The binder, a nanobody, covered a surface of ferrous iron transport protein A from Bacillota made up of a loop near the N-terminus, two short helices and neighbouring strands and loops. All structures and outcomes here are computed predictions, not assay results.

Target sequence: MEGNLDREPETATLSDLRLGQTGVMRSVNATGMVRNRLLDLGFLPGTRVTAVRRAPLGDPTAYRVRGAVLALRHEDASRVIAEPIPDLHMEAKQC

Starting binder: EVQLVESGGGLVQAGGSLRLSCAASGRTSRTNAMGWFRQAPGKERTFVARIYWYVDLTYYADSVKGRFTISRDNAKNTVYLQMNSLKPEDTAIYYCAAKSPNPYYPNQYYWGQGTQVTVSS

Computed backbone of the complex, before any changes:
């Protein structure tokens, strides 16, 4: 028994990814230049994204999308909905 | 750092309503989500509700869905929890929480001091 009925859901934004963690993009709630840059990279639902490094002060974060690297500030990354892929579930699902 | 101050707790009869407020100060521009947790006496702290700051996402624990509503006022950096149809089982210390902008632990929270909610029958 897990001991509680009320668990925090895992649904997250891109900014919730830990370094090295991969997520699956769901939607972009951004406008202007950030939106245009994401569209130029072919940003689509179902596209995988990985947080690959962060600047020394913790912002911006570099994300790998379709082989390209895109740096996003925390506020902009927080406007992108992405579901984290757990390591255990990723192994089970990718085969 | 982010500082959180809760208010609005108190004593209310079952079936009644309360509205909790949580004002955030400090580096609030780096918080992507805020929410509420609660802790009943002798029990572990459990999730109540979460609202994302930059996207239109809200989440509720099953035990409060349909009775509680989380909302935000971006201009005041404040999150609210409207609690309706209160039950004695809702009695707890309610804690405001903000997700930390820590680059290595993005899912850790800053916590408020808590506000007591007591629901009498």
């Amino acid at each position: 028994m897990e001991g509680n009925l009320d668990r925090e859901p895992e649904t997250a934004t891109l900014s919730d990814l830990r370094l090295g963690q991969t997520g699956v993009m769901r939607s972009v709630n951004a406008t202007g230049m950030v939106r245009n840059r994401l569209l130029d990279l072919g940003f689509l639902p179902g596209t995988r994204v990985t947080a690959v490094r962060r600047a020394p002060l913790g912002d911006p974060t570099a994300y790998r999308v379709r082989g390209a690297v895109l740096a996003l500030r925390h506020e902009d990354a927080s406007r992108v909905i992405a579901e984290p892929i757990p390591d255990l579930h990723m192994e089970a699902k990718q085969c | 750092e982010v500082q959180l101050v809760e208010s609005g707790g108190g004593l209310v009869q079952a079936g009644g309503s309360l509205r909790l407020s949580c004002a955030a100060s400090g580096r609030t521009s780096r918080t992507n989500a805020m929410g509420w947790f609660r802790q009943a006496p002798g029990k572990e702290r459990t999730f109540v509700a979460r609202i994302y700051w930059y996207v239109d996402l809200t989440y509720y624990a099953d035990s409060v869905k349909g009775r509680f509503t989380i909302s935000r006022d971006n201009a005041k950096n404040t999150v609210y929890l409207q609690m309706n149809s209160l039950k004695p089982e809702d009695t707890a210390i309610y804690y405001c929480a903000a997700k930390s902008p820590n680059p290595y632990y993005p899912n850790q929270y800053y916590w408020g001091q808590g506000t007591q909610v007591t629901v009498s029958s």

Residues are numbered sequentially along each chain, not by an antibody scheme. Every swap was made in the binder, on the running best, which at first was the starting design.

## Mutant 1

With T31I+V55P+S100V+N102S in place, predicted binding fell. No reliable pose emerged. Of the replaced residues, only V55 in CDR2 had made substantial contact, lying against target N29, R79 and I81. Proline restricts the backbone and may have disturbed that fit.

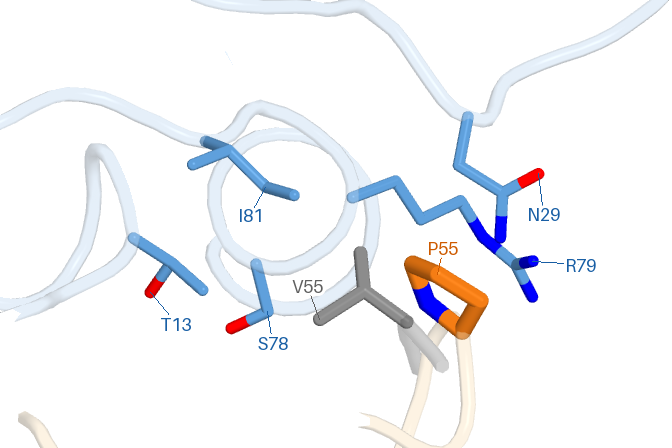
V55P overlaid on the earlier pose near target N29, R79 and I81, with the old side chain gray, the new one orange and target residues blue. In every panel, a dashed line is a polar contact in that particular model; the text counts only contacts that most of the models share.

## Mutant 2

Relative to the running best, L57N+N107T+Y109R made a poorer predicted binder, with no dependable pose. L57 had rested on target I81, and Y109 in CDR3 had packed against and hydrogen-bonded to target E8. Arginine offered E8 a complementary charge but lacked the ring, while asparagine probably suited the hydrophobic I81 poorly.

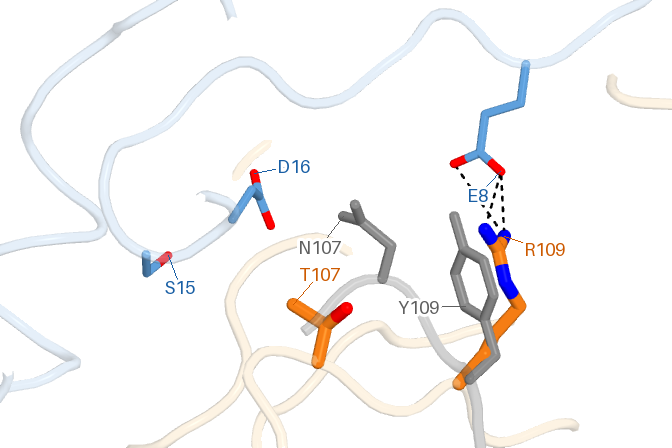
Y109R and N107T with target E8, S15 and D16.

## Mutant 3

R50H+Y54I+N107F was predicted to leave the binder holding the target less tightly. Its placement was uncertain. In CDR2, R50 had formed a salt bridge with target E8, and Y54 had lain across target E75, S78 and R79. A shorter, mostly neutral histidine and a ringless isoleucine were unlikely to reproduce those contacts.

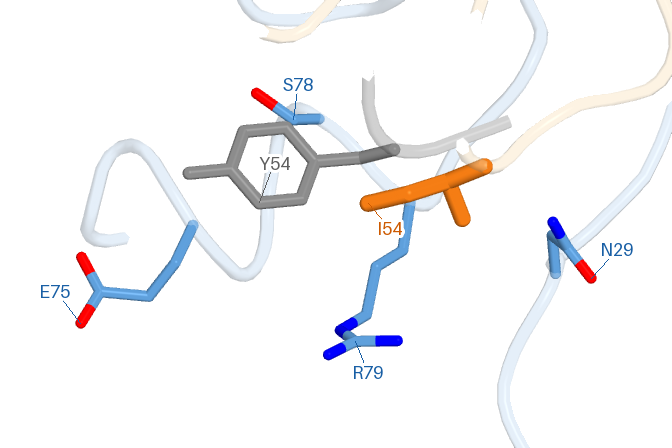
Y54I with target N29, E75, S78 and R79.

## Mutant 4

The D56P+N102D+Q108E variant was predicted to bind more strongly, and became the running best. P56 brushed target N29, where aspartate had made no lasting contact, and neither D102 nor E108 touched the target steadily. The unchanged Y52 gained packing and a backbone hydrogen bond at target A12. Proline may have steadied CDR2, but no swap was tested alone.

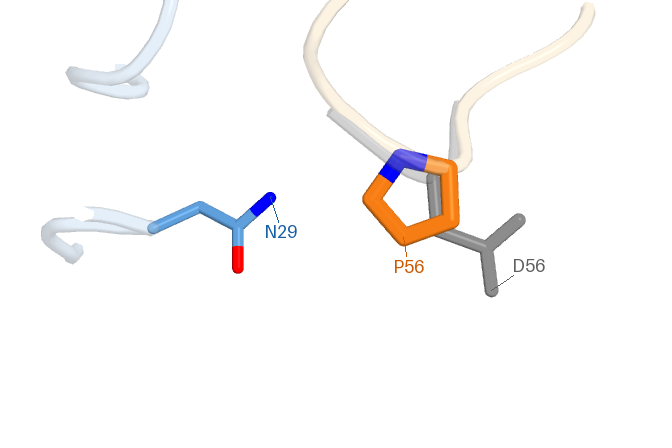
D56P beside target N29.

## Mutant 5

Once edited by N32L+R50K+Y54T+L57I, the binder was expected to bind far less strongly. No credible pose was found. N32 in CDR1 had hydrogen-bonded to target T13, S15 and D16, which a leucine side chain cannot do. Lysine kept the charge at 50 with less reach, and threonine offered much less surface than Y54.

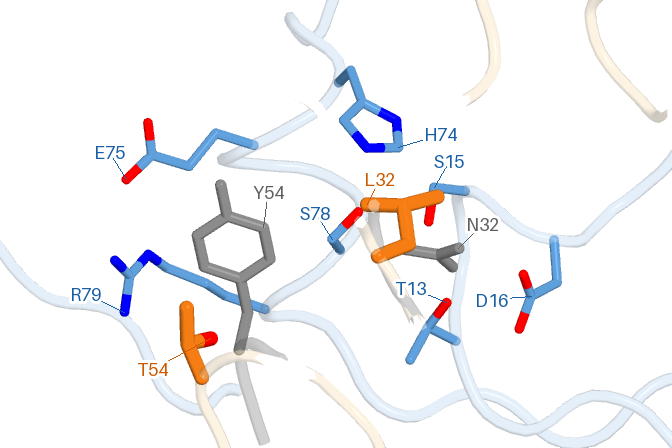
N32L and Y54T overlaid on the earlier pose near target T13, S15, D16, E75, S78 and R79.

## Mutant 6

With S29R+Y52V+V55T in place, predicted binding fell sharply and the pose was unresolved. Y52 had packed on target A12 and T13 and hydrogen-bonded to the A12 backbone and to target D16. Valine lacked both its length and its hydroxyl, a plausible cause, although threonine also added polarity at the V55 contact.

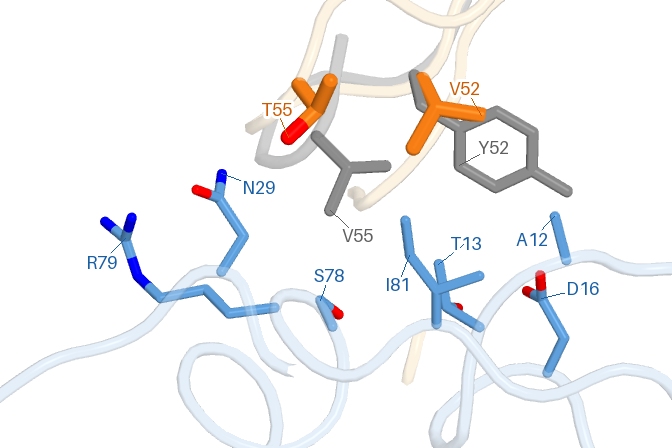
V55T and Y52V overlaid on the earlier pose near target A12, T13, D16, N29 and I81.

## Mutant 7

Against the running best, Y52V+P101T+Y109K gave a much poorer predicted binder that could not be placed reliably. Two tyrosines were lost together, Y52 over target A12 and T13, and Y109 at target E8. As with arginine earlier, a positive charge at 109 did not rescue the combination.

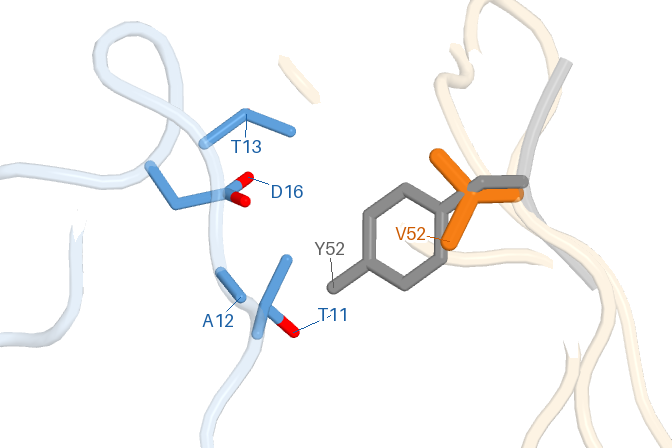
Y52V with target T11, A12, T13 and D16.

## Mutant 8

S29R+L57I+P103S left the binder binding less tightly in the model. R29 only grazed target H74, as serine had, and I57 still met target I81. S103, however, lost the proline's contact with target G58. The pose shifted, and Y52 lost its hydrogen bond to the target A12 backbone. The rigid proline may have helped hold the binder in position.

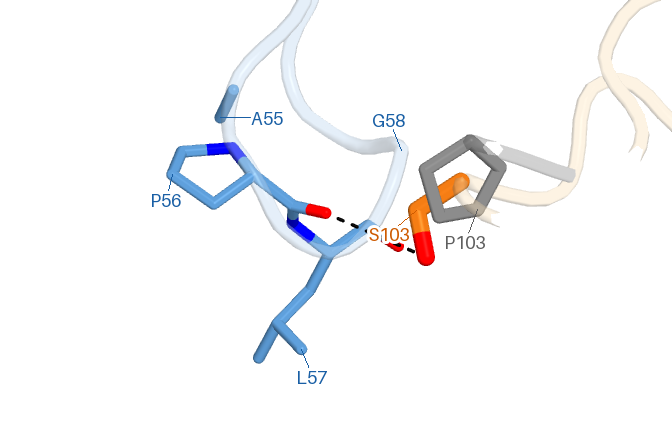
P103S beside target A55, P56, L57 and G58.

## Mutant 9

The N32V+Y54R+Y59W variant had far weaker predicted binding than the running best, and no trustworthy pose. Valine removed the amide that had bonded to target T13, S15 and D16. Arginine at 54 would have brought a like charge near target R79, and tryptophan may have been too bulky where Y59 had met target P9 and A12.

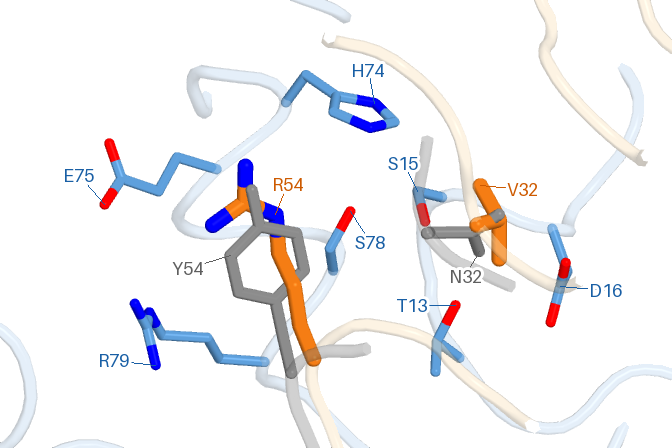
N32V and Y54R with target T13, S15, D16, E75, S78 and R79.

## Mutant 10

Edited by S29I+L57I+P103V, the binder was expected to bind much less strongly. No convincing pose remained. Since I57 had kept its contact with target I81 in mutant 8, suspicion fell more on the loss of P103 from target G58, though S29I could not be excluded.

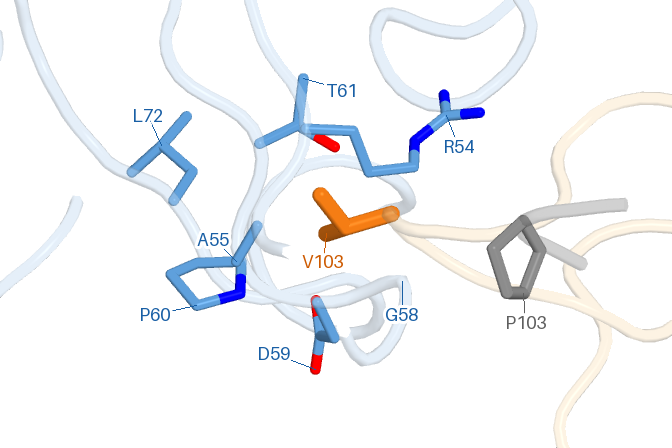
P103V overlaid on the earlier pose near target R54, G58 and D59.

## Mutant 11

With R50L+Y52G+L57S+N107D in place, computed binding dropped steeply, leaving no settled pose. The swaps removed the charge paired with target E8, the ring over target A12 and T13, and the hydrophobic side chain on target I81. Losing so much of the CDR2 surface probably sufficed to explain this.

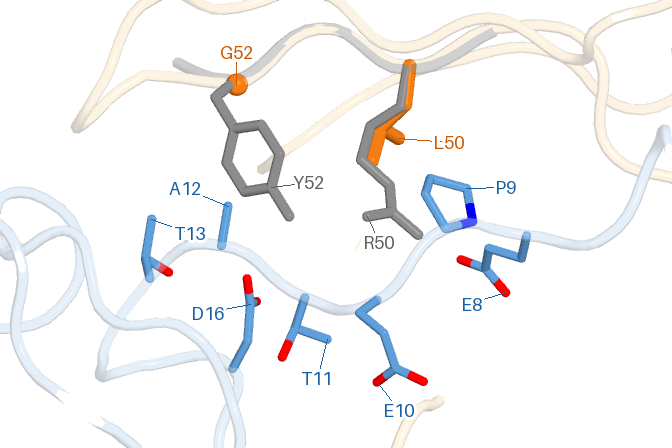
R50L and Y52G overlaid on the earlier pose near target E8, P9, A12, T13 and D16.

## Mutant 12

Compared with the running best, Y54V+V55T+P103I+N107K made a far poorer predicted binder, of uncertain placement. Y54 and V55 had together covered target N29, E75, S78, R79 and I81. A smaller residue beside a more polar one probably covered that patch less well, and the proline at target G58 was gone too.

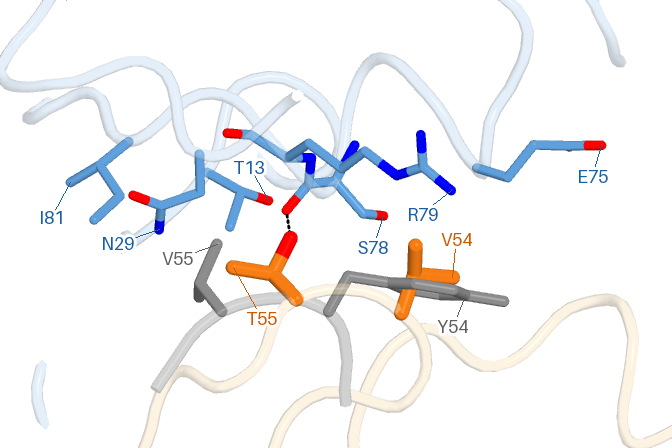
V55T and Y54V with target N29, E75, S78, R79 and I81.

## Mutant 13

T31I+K99R+S100V+Y104S was predicted to tighten binding, and this mutant became the running best. R99 in CDR3 kept the lysine's salt bridge with target D16. I31 and V100 made no steady contact, and S104 only skimmed target R54.

The gains lay elsewhere. R30 formed a salt bridge with target D59 and packed on target H74, while P101 settled against target S15, suggesting that the loops had adjusted. T31I and S100V had also been in mutant 1, so their presence alone did not decide either outcome.

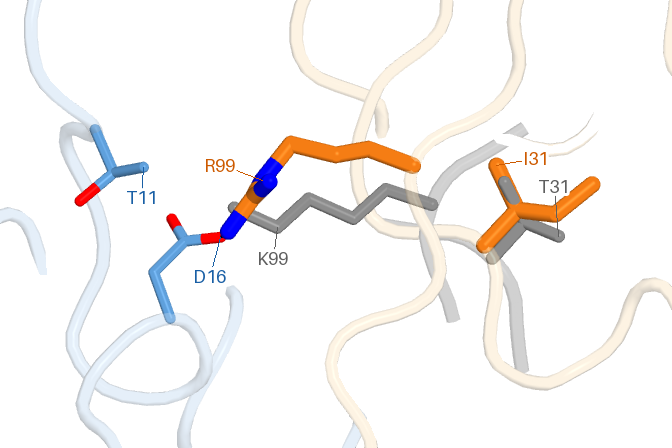
K99R and T31I with target T11 and D16.

## Mutant 14

The S29M+N107Y+Y109S variant was modelled as binding far less strongly than the running best. Y107 gained packing and a hydrogen bond at target E10, but S109 lost both interactions with target E8. M29 remained marginal. R30 also lost its salt bridge with target D59 and its packing on target H74, and N32 its bond to target T13. The new tyrosine apparently could not offset these losses.

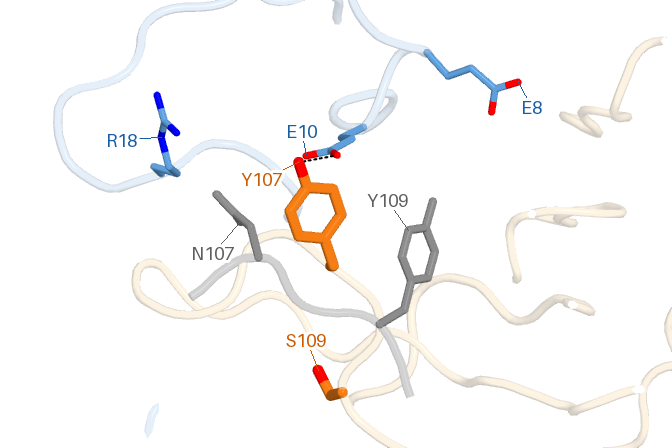
N107Y and Y109S with target E8, E10 and R18.

## Mutant 15

Carrying R30G+R99K+D102S+S104Y, the binder was expected to bind much more weakly. G30 kept the backbone hydrogen bond to target H74 but lost the packing there and the salt bridge with target D59. S102 lost a salt bridge that D102 had by then formed with target R54. K99 still paired with target D16, and Y104 made no stable contact.

Framework F47 and S63 also lost backbone hydrogen bonds with target D6, though N32 and N107 gained bonds to target S78 and S15, respectively. The two missing salt bridges were a likely contributor.

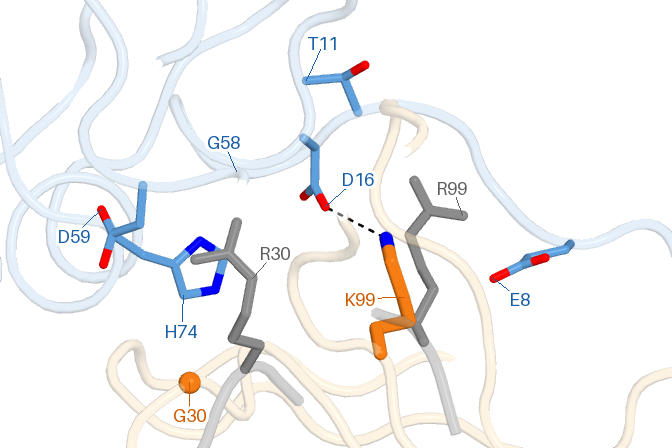
R30G and R99K with target D16, G58, D59 and H74.

## Mutant 16

With R30K+R50H+Y59L+R99G in place, predicted binding fell heavily and no pose was reliable. All three arginines had formed salt bridges, with target D59, E8 and D16 respectively, and only position 30 kept a full charge. That loss probably mattered, as may the removal of the Y59 ring from target P9 and A12.

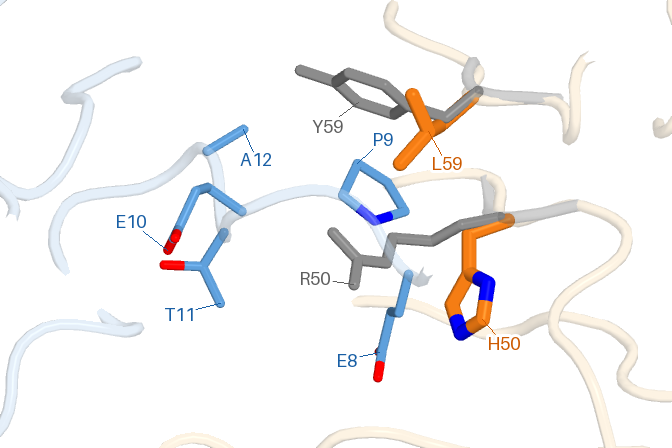
R50H and Y59L overlaid on the earlier pose near target E8, P9, E10 and A12.

## Mutant 17

Relative to the running best, S29A+R50L+V55R gave a much poorer predicted binder, without a clear pose. Leucine could replace neither the R50 salt bridge with target E8 nor its hydrogen bonds to the target P9 and E10 backbone. Arginine at 55 probably fitted badly where the compact valine had met target N29, R79 and I81.

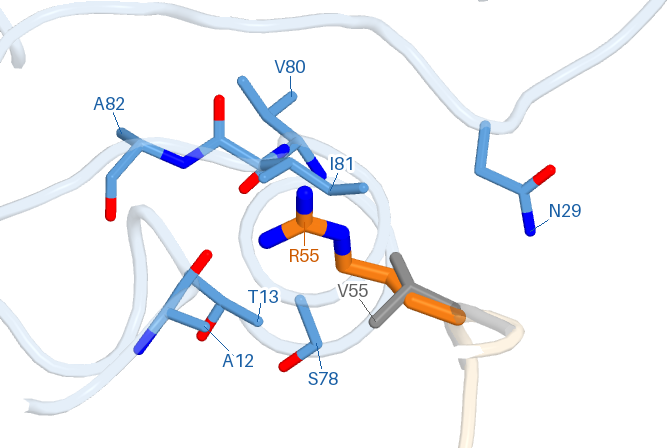
V55R overlaid on the earlier pose near target N29, S78 and I81.

## Mutant 18

S29N+Y54F+P56N+R99A was predicted to leave binding far looser, and the binder could not be placed with confidence. Phenylalanine kept the ring at 54, but the proline against target N29 was replaced, and alanine could not pair with target D16. The mutant therefore did not show whether the Y54 hydroxyl mattered.

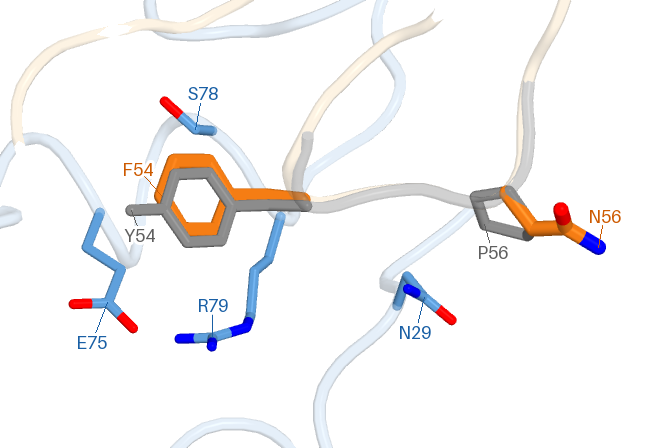
Y54F and P56N overlaid on the earlier pose near target N29, E75, S78 and R79.

## What the predictions favored

The best design overall was mutant 13, carrying T31I+D56P+K99R+S100V+N102D+Y104S+Q108E. Its predicted binding was far better than that of the starting design, with moderate confidence in the interface.

Final binder: EVQLVESGGGLVQAGGSLRLSCAASGRTSRINAMGWFRQAPGKERTFVARIYWYVPLTYYADSVKGRFTISRDNAKNTVYLQMNSLKPEDTAIYYCAARVPDPSYPNEYYWGQGTQVTVSS

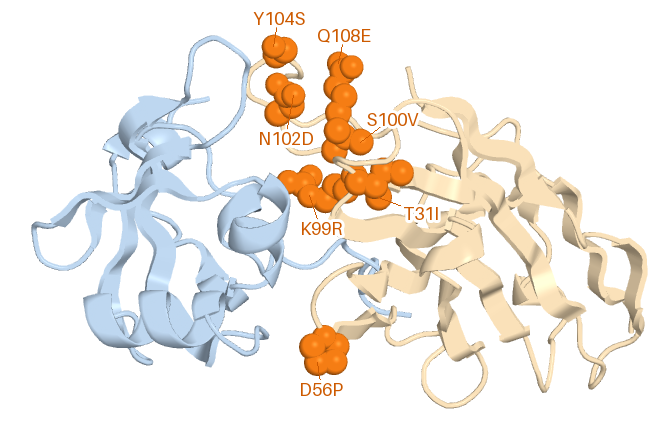
The whole final complex, with the target pale blue, the binder pale orange and side chains differing from the start as orange spheres.

Because swaps came in groups, the preferences at single positions remained inferences. The predictions favored complementary charges: R50 at target E8, arginine or lysine at 99 for target D16, R30 at target D59, and D102 at target R54. They also favored the amide of N32 among target T13, S15 and D16.

Tyrosines supplied broad contacts, with Y52 on target A12 and T13, Y54 on the helix bearing target E75, S78 and R79, Y59 on target P9 and A12, and Y109 on target E8. Hydrophobic V55 and L57 covered target I81, P103 lay against target R54, and framework F47, A61 and S63 held the target loop from D6 to P9.

The models argued against shrinking those tyrosines, removing the paired charges, making position 32 hydrophobic, putting polar residues at 55 or 57, or replacing P103. Both predicted gains came from changing residues with little target contact while preserving the existing salt bridges and aromatic packing.